Of all the target residues at this binding site, only one is aromatic: a tyrosine on a strand, its ring a natural resting place for greasy or polar side chains alike. Around it lie a glutamine, several threonines and serines, a few arginines, and loops that offer their backbone for hydrogen bonds. The target is the BclA C-terminal domain-containing protein from Chryseobacterium, and the binder is a 65-residue minibinder that meets it with two helices. Everything here, structures and outcomes alike, is computed: nobody has made or tested any of these binders, and every effect on binding is a prediction.

Target sequence: MRIREINSNVGIGGIDRNVVADANGVLKTIDFNAYGLFHARLAGDQVFSSPGNIMTLLFNSPLSTSPYYSYNTSTGTLTFNQAGNYLVTLQAGFANMAAAGTQLTLGVRPVPDASYLARGTHYAAVAPASATIGELMSYTTLIIVPASGYQVRFTTTSSGTFTVLATESGGTGSGNVTNVTIQKI
Starting binder, the first parent sequence: GNYAGLSPEERERAEREELKESIRKQIAELTAKLKRMLEEGEPDMDNVDNTIDLIDQLTQVLKQL

Predicted structure:
């Protein structure tokens, strides 16, 4: 099939829909927009007081709307509603760090729990004493989701103690510091 | 008199020793915690494995300092 005048009828992003074909060549529309986007902010400060434990980060309901994700704010469980490749960025601010030389880890773990899908570690040579501005860590990884219904949680662990800040505060104001962003590729 | 007369090299050496001591203390605390977890009737094996990993990683950092 040839679609006439396609070069003459350029769509408008965010308004018009993408036209795609399934494996049988049936033409369909799909909403192109932020539907592949998940973005959520840490629900509140989380005190990490048990070095060696793995702590689940608990986010608020996402600021984005997408059919690809379901999030349980009580358990911190993200369900992927479609198989595929997802780019995940975790950002966290670590305040009230008790010790220098602390190993800070951000990770993505499956639910039910098993080995990390991905994790990153930062060694903080200096322990900032501030309660309102922390050591910043950002970690980006690819997550390959094998099937609809696959579940993960976002975690931190450490050799020391700290507070994961939801909000960073300074002389110029306050803003979210700890969040997760996911984009389906 | 100025008591803060350490050379840059002397200051770096002192800071390194403070970092080593902090790491040793963290290893000791994690080791004590690991022993307590293993004495539990049903220890959380994810936390056990993670604690071992943290000890191993800090030990490697300490060797490089």

The tyrosine is the target's Tyr123. In each round, one or two swaps are made in the parent sequence, and a variant predicted to do better becomes the new parent.

Problem: What is the expected binding outcome of Gln57 to Met, on the binder's helix 2?

Solution: Probably unchanged binding, so the parent sequence stays. Gln57 packs on the target's Gln103. Met57 keeps that contact and adds Thr121, while the binder's Ile23 now packs on Tyr123. A flexible, greasy side chain seems to fit here, but the extra contacts bring no clear predicted gain.

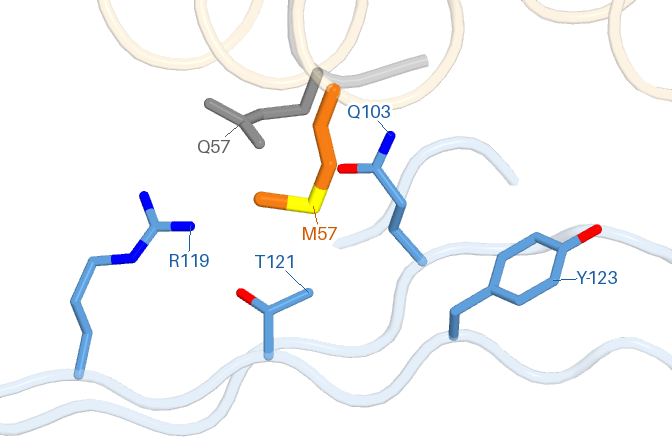
Gln57 to Met beside the target's Gln103, Arg119, Thr121 and Tyr123, with the old side chain gray, the new one orange and the target blue. In every panel, a dashed line is a polar contact in that particular model; only those that persist from model to model count as bonds in the text.

Problem: Does Asn47 to Glu, on helix 2, strengthen how the binder holds onto the target?

Solution: No, binding is predicted to get weaker, and the swap is dropped. Asn47 packs on the target's Asn53, hydrogen-bonds to it, and also bonds to the backbone of Ile54. With Glu47 the model gives no reliable placement, so there are no new contacts to read. A likely reason is that a longer, charged side chain cannot replace Asn's compact polar fit.

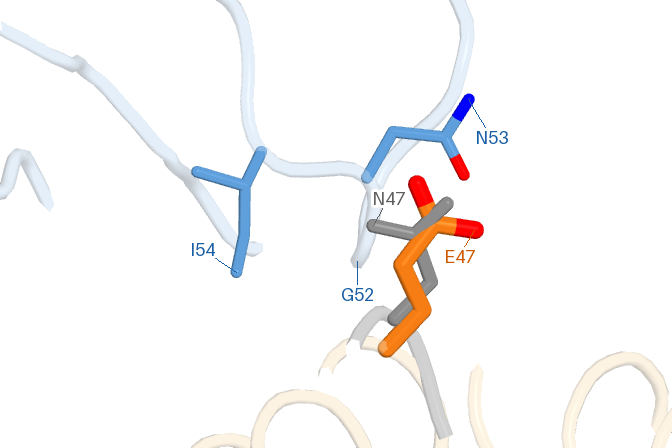
Asn47 to Glu near the target's Gly52, Asn53 and Ile54.

Problem: Summarise the binding consequence of the Asp46 to Gln, Val61 to Asn variant, both swaps on helix 2.

Solution: Enhanced binding, by prediction, and both swaps enter the parent sequence. Asp46 forms a salt bridge with the target's Arg109 but sits close to Asp113, which has the same charge. Gln46 instead packs on Ile54 and hydrogen-bonds to Arg153. Asn61 still packs on Tyr123, as Val61 did. Relief from the Asp113 repulsion may help, but the two swaps came together, so neither can claim the gain.

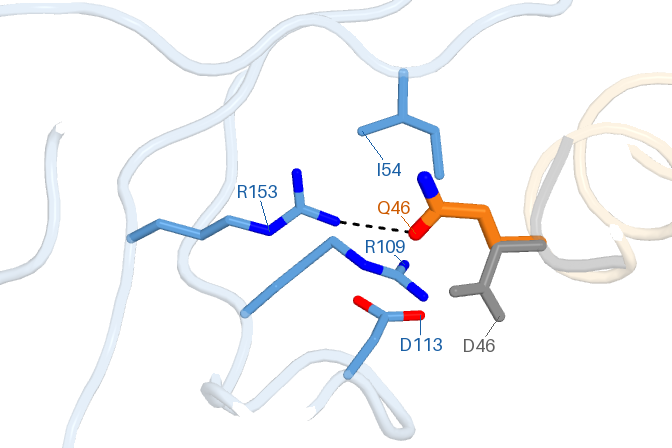
Asp46 to Gln among the target's Ile54, Arg109, Asp113 and Arg153.

Problem: Does Lys33 to Tyr, on helix 1, strengthen or weaken the complex with the target?

Solution: It weakens it, according to the prediction, and Lys33 stays. Lys33 reaches the loop backbone at the target's Ser50 and Pro51, packs on Pro51 and hydrogen-bonds to Asn53. Tyr33 keeps the Asn53 bond and packs on Gly52, but the backbone bonds go. The likely cost is the loss of a long, charged side chain suited to backbone oxygens.

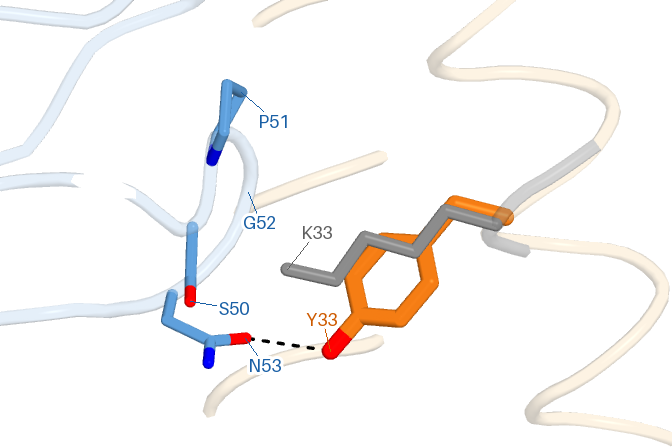
Lys33 to Tyr at the target's loop residues Ser50, Pro51, Gly52 and Asn53.

Problem: What is the expected binding outcome of Asp53 to Ser with Asn61 to Asp, both on helix 2?

Solution: Probably much diminished binding; neither swap is kept. Asp53 holds the target's Arg119 in a salt bridge, and Ser53 makes no steady contact. Asp61 still packs on Tyr123 and gains a hydrogen bond to it. The lost charge pair is the plainest candidate for the drop, though the paired swaps cannot be separated.

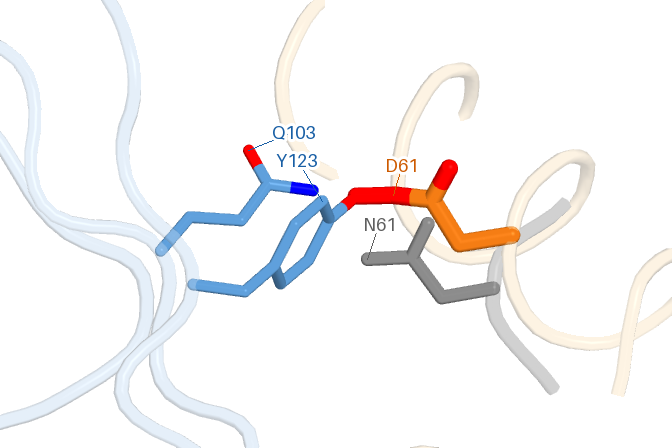
Asn61 to Asp beside the target's Gln103 and Tyr123.

Problem: Does the pair Leu54 to Thr and Leu58 to Tyr, on helix 2, strengthen how the binder holds onto the target?

Solution: No, binding is predicted to get far weaker, and both leucines remain. Leu54 packs on the target's Gln103, Ser158 and Ser159; Leu58 packs on Gln103 and Ser159, and its backbone hydrogen-bonds to Gln103. The variant has no dependable modelled pose. Shrinking one greasy side chain while enlarging its neighbor probably spoils a shared packing surface, but which swap matters more is unknown.

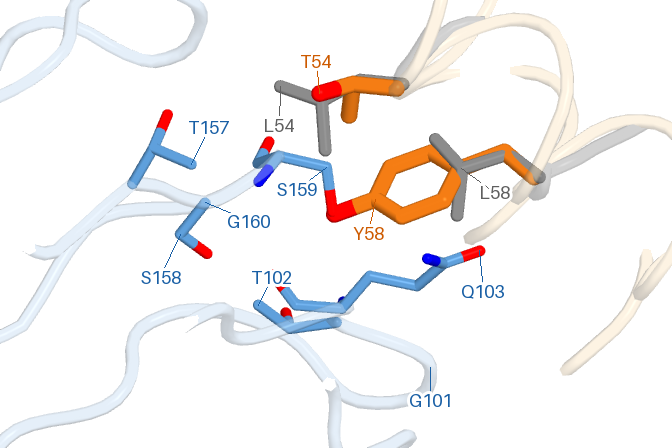
Leu54 to Thr and Leu58 to Tyr, laid onto the earlier design's pose, near the target's Gly101, Thr102, Gln103, Thr157, Ser158, Ser159 and Gly160.

Problem: Summarise the binding consequence of the Leu54 to Phe variant.

Solution: Reduced binding, as modelled, so Leu54 stays. Phe54 keeps all of Leu54's contacts and adds the target's Gly52 and Thr157. Elsewhere, the binder's Gln46 gains a hydrogen bond to Arg109, but Ile23 leaves Tyr123, Asn50 stops packing on Thr157, and Thr51 loses its bond to the backbone of Gly52. The bulkier ring may be crowding its neighbors.

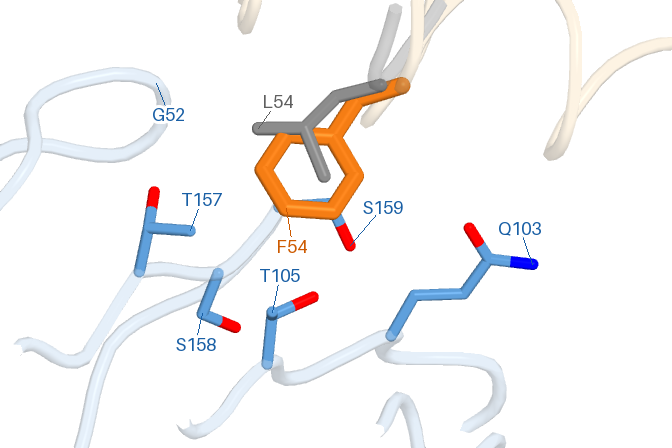
Leu54 to Phe among the target's Gly52, Gln103, Thr105, Thr157, Ser158 and Ser159.

Problem: Does Glu18 to Asp on helix 1, together with Asn50 to Ser on helix 2, strengthen or weaken the complex with the target?

Solution: It strengthens it, by prediction, and both swaps join the parent sequence. Residue 18 has no steady target contact before or after. Ser50 keeps Asn50's hydrogen bonds to Thr157 and the backbone of Gly52, and its packing on Ile54, but no longer packs on Thr157. These contacts do not explain the gain, and the credit cannot be divided.

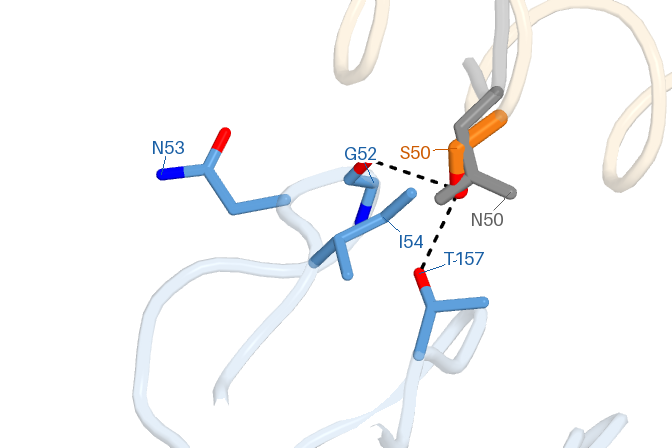
Asn50 to Ser near the target's Gly52, Asn53, Ile54 and Thr157.

Problem: What is the expected binding outcome of Ser22 to Leu on helix 1 with Asn47 to Leu on helix 2?

Solution: Probably much diminished binding, and neither is carried forward. Ser22 hydrogen-bonds to the backbone of the target's Ala100, while Asn47 bonds to Asn53 and the backbone of Ile54. Leucine can make no side-chain hydrogen bonds, which likely hurts at both places. The model offers no trustworthy pose, and the two effects stay tangled.

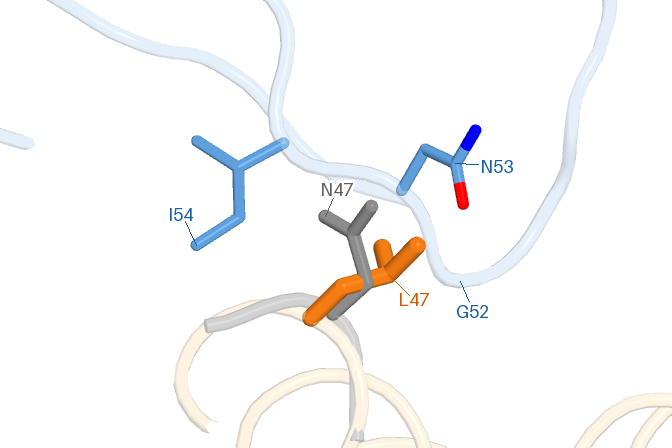
Asn47 to Leu, laid onto the earlier design's pose, near the target's Gly52, Asn53 and Ile54.

Problem: Does pairing Met45 to Gln with Asn61 to Val, on helix 2, strengthen how the binder holds onto the target?

Solution: No, the prediction is far weaker binding, and the parent sequence is unchanged. Residue 45 has no steady target contact with either side chain, and residue 61 packs on Tyr123 as Asn or Val. The contacts leave this large drop unexplained.

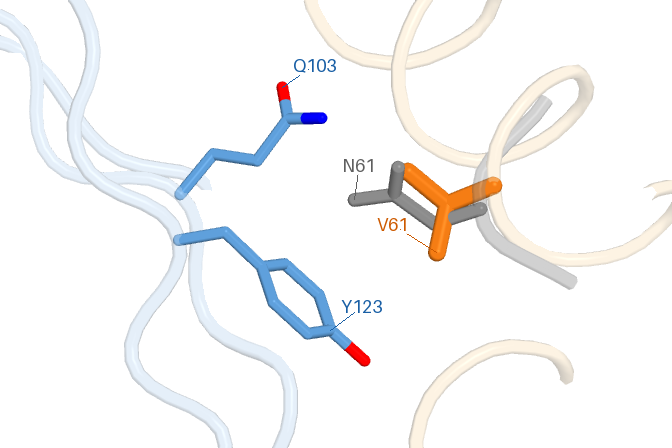
Asn61 to Val beside the target's Gln103 and Tyr123.

Problem: Summarise the binding consequence of the Lys33 to Leu, Leu65 to His variant, on helix 1 and in the loop at the chain's end.

Solution: Strongly reduced binding, by prediction; both swaps are dropped. Lys33 bonds to the backbone of the target's Pro51 and to Asn53, while Leu65 only grazes Tyr123. No new pose can be relied on. Losing lysine's polar reach is the likelier cause, but Leu65 to His cannot be ruled out.

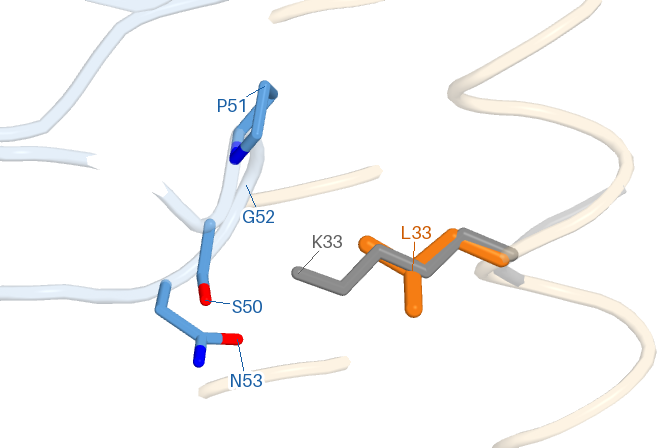
Lys33 to Leu, laid onto the earlier design's pose, near the target's Ser50, Pro51, Gly52 and Asn53.

Problem: Does the pair Ser22 to Gly and Leu30 to Val, on helix 1, strengthen or weaken the complex with the target?

Solution: It weakens it greatly, the model predicts, and both original residues stay. Ser22 hydrogen-bonds to the backbone of Ala100, and Leu30 packs on the target's Pro51 and Ser159. Gly has no side chain to make that bond, and Val is shorter than Leu; either loss could contribute. The variant's own pose is too uncertain to say more.

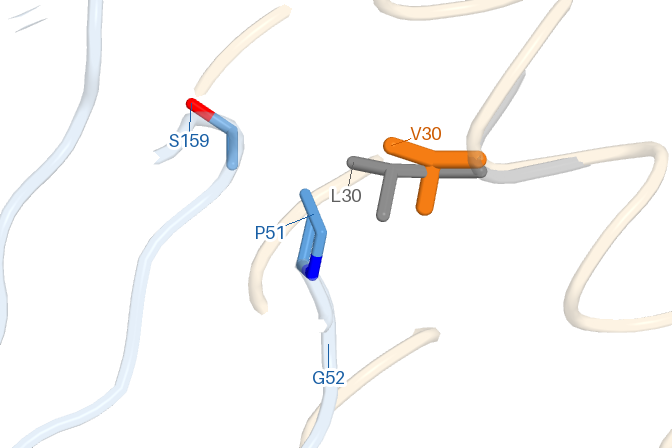
Leu30 to Val, laid onto the earlier design's pose, near the target's Pro51, Gly52 and Ser159.

Problem: What is the expected binding outcome of Gln46 to Arg, on helix 2?

Solution: Probably much diminished binding, so Gln46 stays. It packs on the target's Ile54 and Asp113 and hydrogen-bonds to Arg153. Arg46 gets no reliable placement. A positive charge brought near Arg109 and Arg153 probably meets repulsion that nearby Asp113 does not offset.

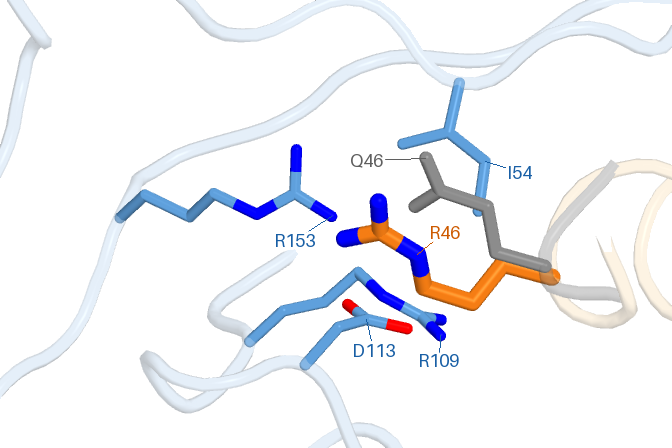
Gln46 to Arg, laid onto the earlier design's pose, among the target's Ile54, Arg109, Asp113 and Arg153.

Problem: Does Gln57 to Met, now made in the current parent sequence, strengthen how the binder holds onto the target?

Solution: Yes, it is predicted to strengthen binding, and Met57 is carried forward. As in the first round, Met57 packs on Gln103 and adds Thr121. This time the binder's Asn61 also gains a hydrogen bond to Gln103, and Leu54 packs there too. The altered surroundings may be what lets the swap pay off, though the contacts do not prove it.

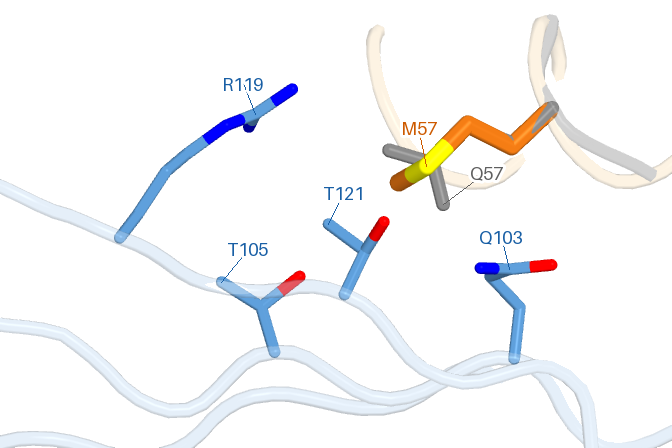
Gln57 to Met in the later parent sequence, near the target's Gln103, Thr105, Arg119 and Thr121.

Problem: Summarise the binding consequence of the Ser50 to Asn, Met57 to Glu variant, both swaps on helix 2.

Solution: Reduced binding, by prediction, and the parent sequence stands. Asn50 keeps Ser50's contacts and packs on Thr157 again. Glu57 hydrogen-bonds to Gln103 and forms a salt bridge with Arg119, but Asp53 loses its own bridge to that arginine, and Leu58 no longer packs on Gln103. One charge pair seems merely to replace another, though the swaps were not tested apart.

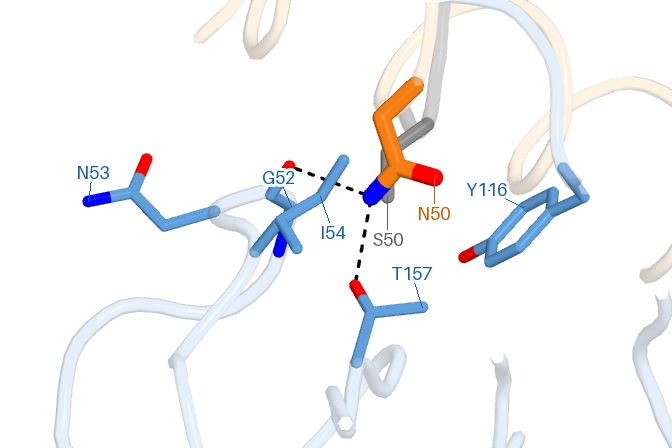
Ser50 to Asn near the target's Gly52, Asn53, Ile54, Tyr116 and Thr157.

The best design overall is therefore the parent sequence from the second Gln57 to Met round. It carries Glu18 to Asp, Asp46 to Gln, Asn50 to Ser, Gln57 to Met and Val61 to Asn, and is predicted to bind far better than the starting binder.

Final binder: GNYAGLSPEERERAEREDLKESIRKQIAELTAKLKRMLEEGEPDMQNVDSTIDLIDMLTQNLKQL

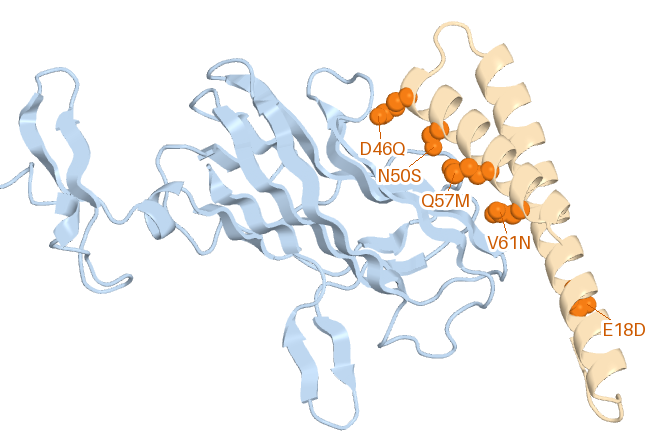
The whole final complex, with the target pale blue, the binder pale orange, and the side chains that differ from the start shown as orange spheres.

What does this target want from a binder? The predictions favor a greasy center on helix 2. Leu54 should stay leucine, since Phe alone does worse, and Leu58 beside it is best left alone. Met suits position 57, though its benefit depends on the surrounding sequence.

Around that center, the predictions favor polar side chains of the right size. Asn47 suits Asn53 and the backbone of Ile54, and Glu is worse there. Lys33 suits the Pro51 loop better than Tyr. Position 46 favors neutral Gln over Arg, and probably over Asp, although that swap came paired. Keeping Asp53 opposite Arg119 looks wise, as do Ser22 and Leu30, but these three were changed only in pairs. The same doubt covers Ser at 50 and Asn at 61, the latter facing Tyr123.

What to avoid is adding positive charge near Arg109 and Arg153, trading hydrogen-bonding side chains for greasy ones at the loops, and counting contacts as if each were a gain: Phe54 touches more of the target than Leu54, yet is predicted to bind less well.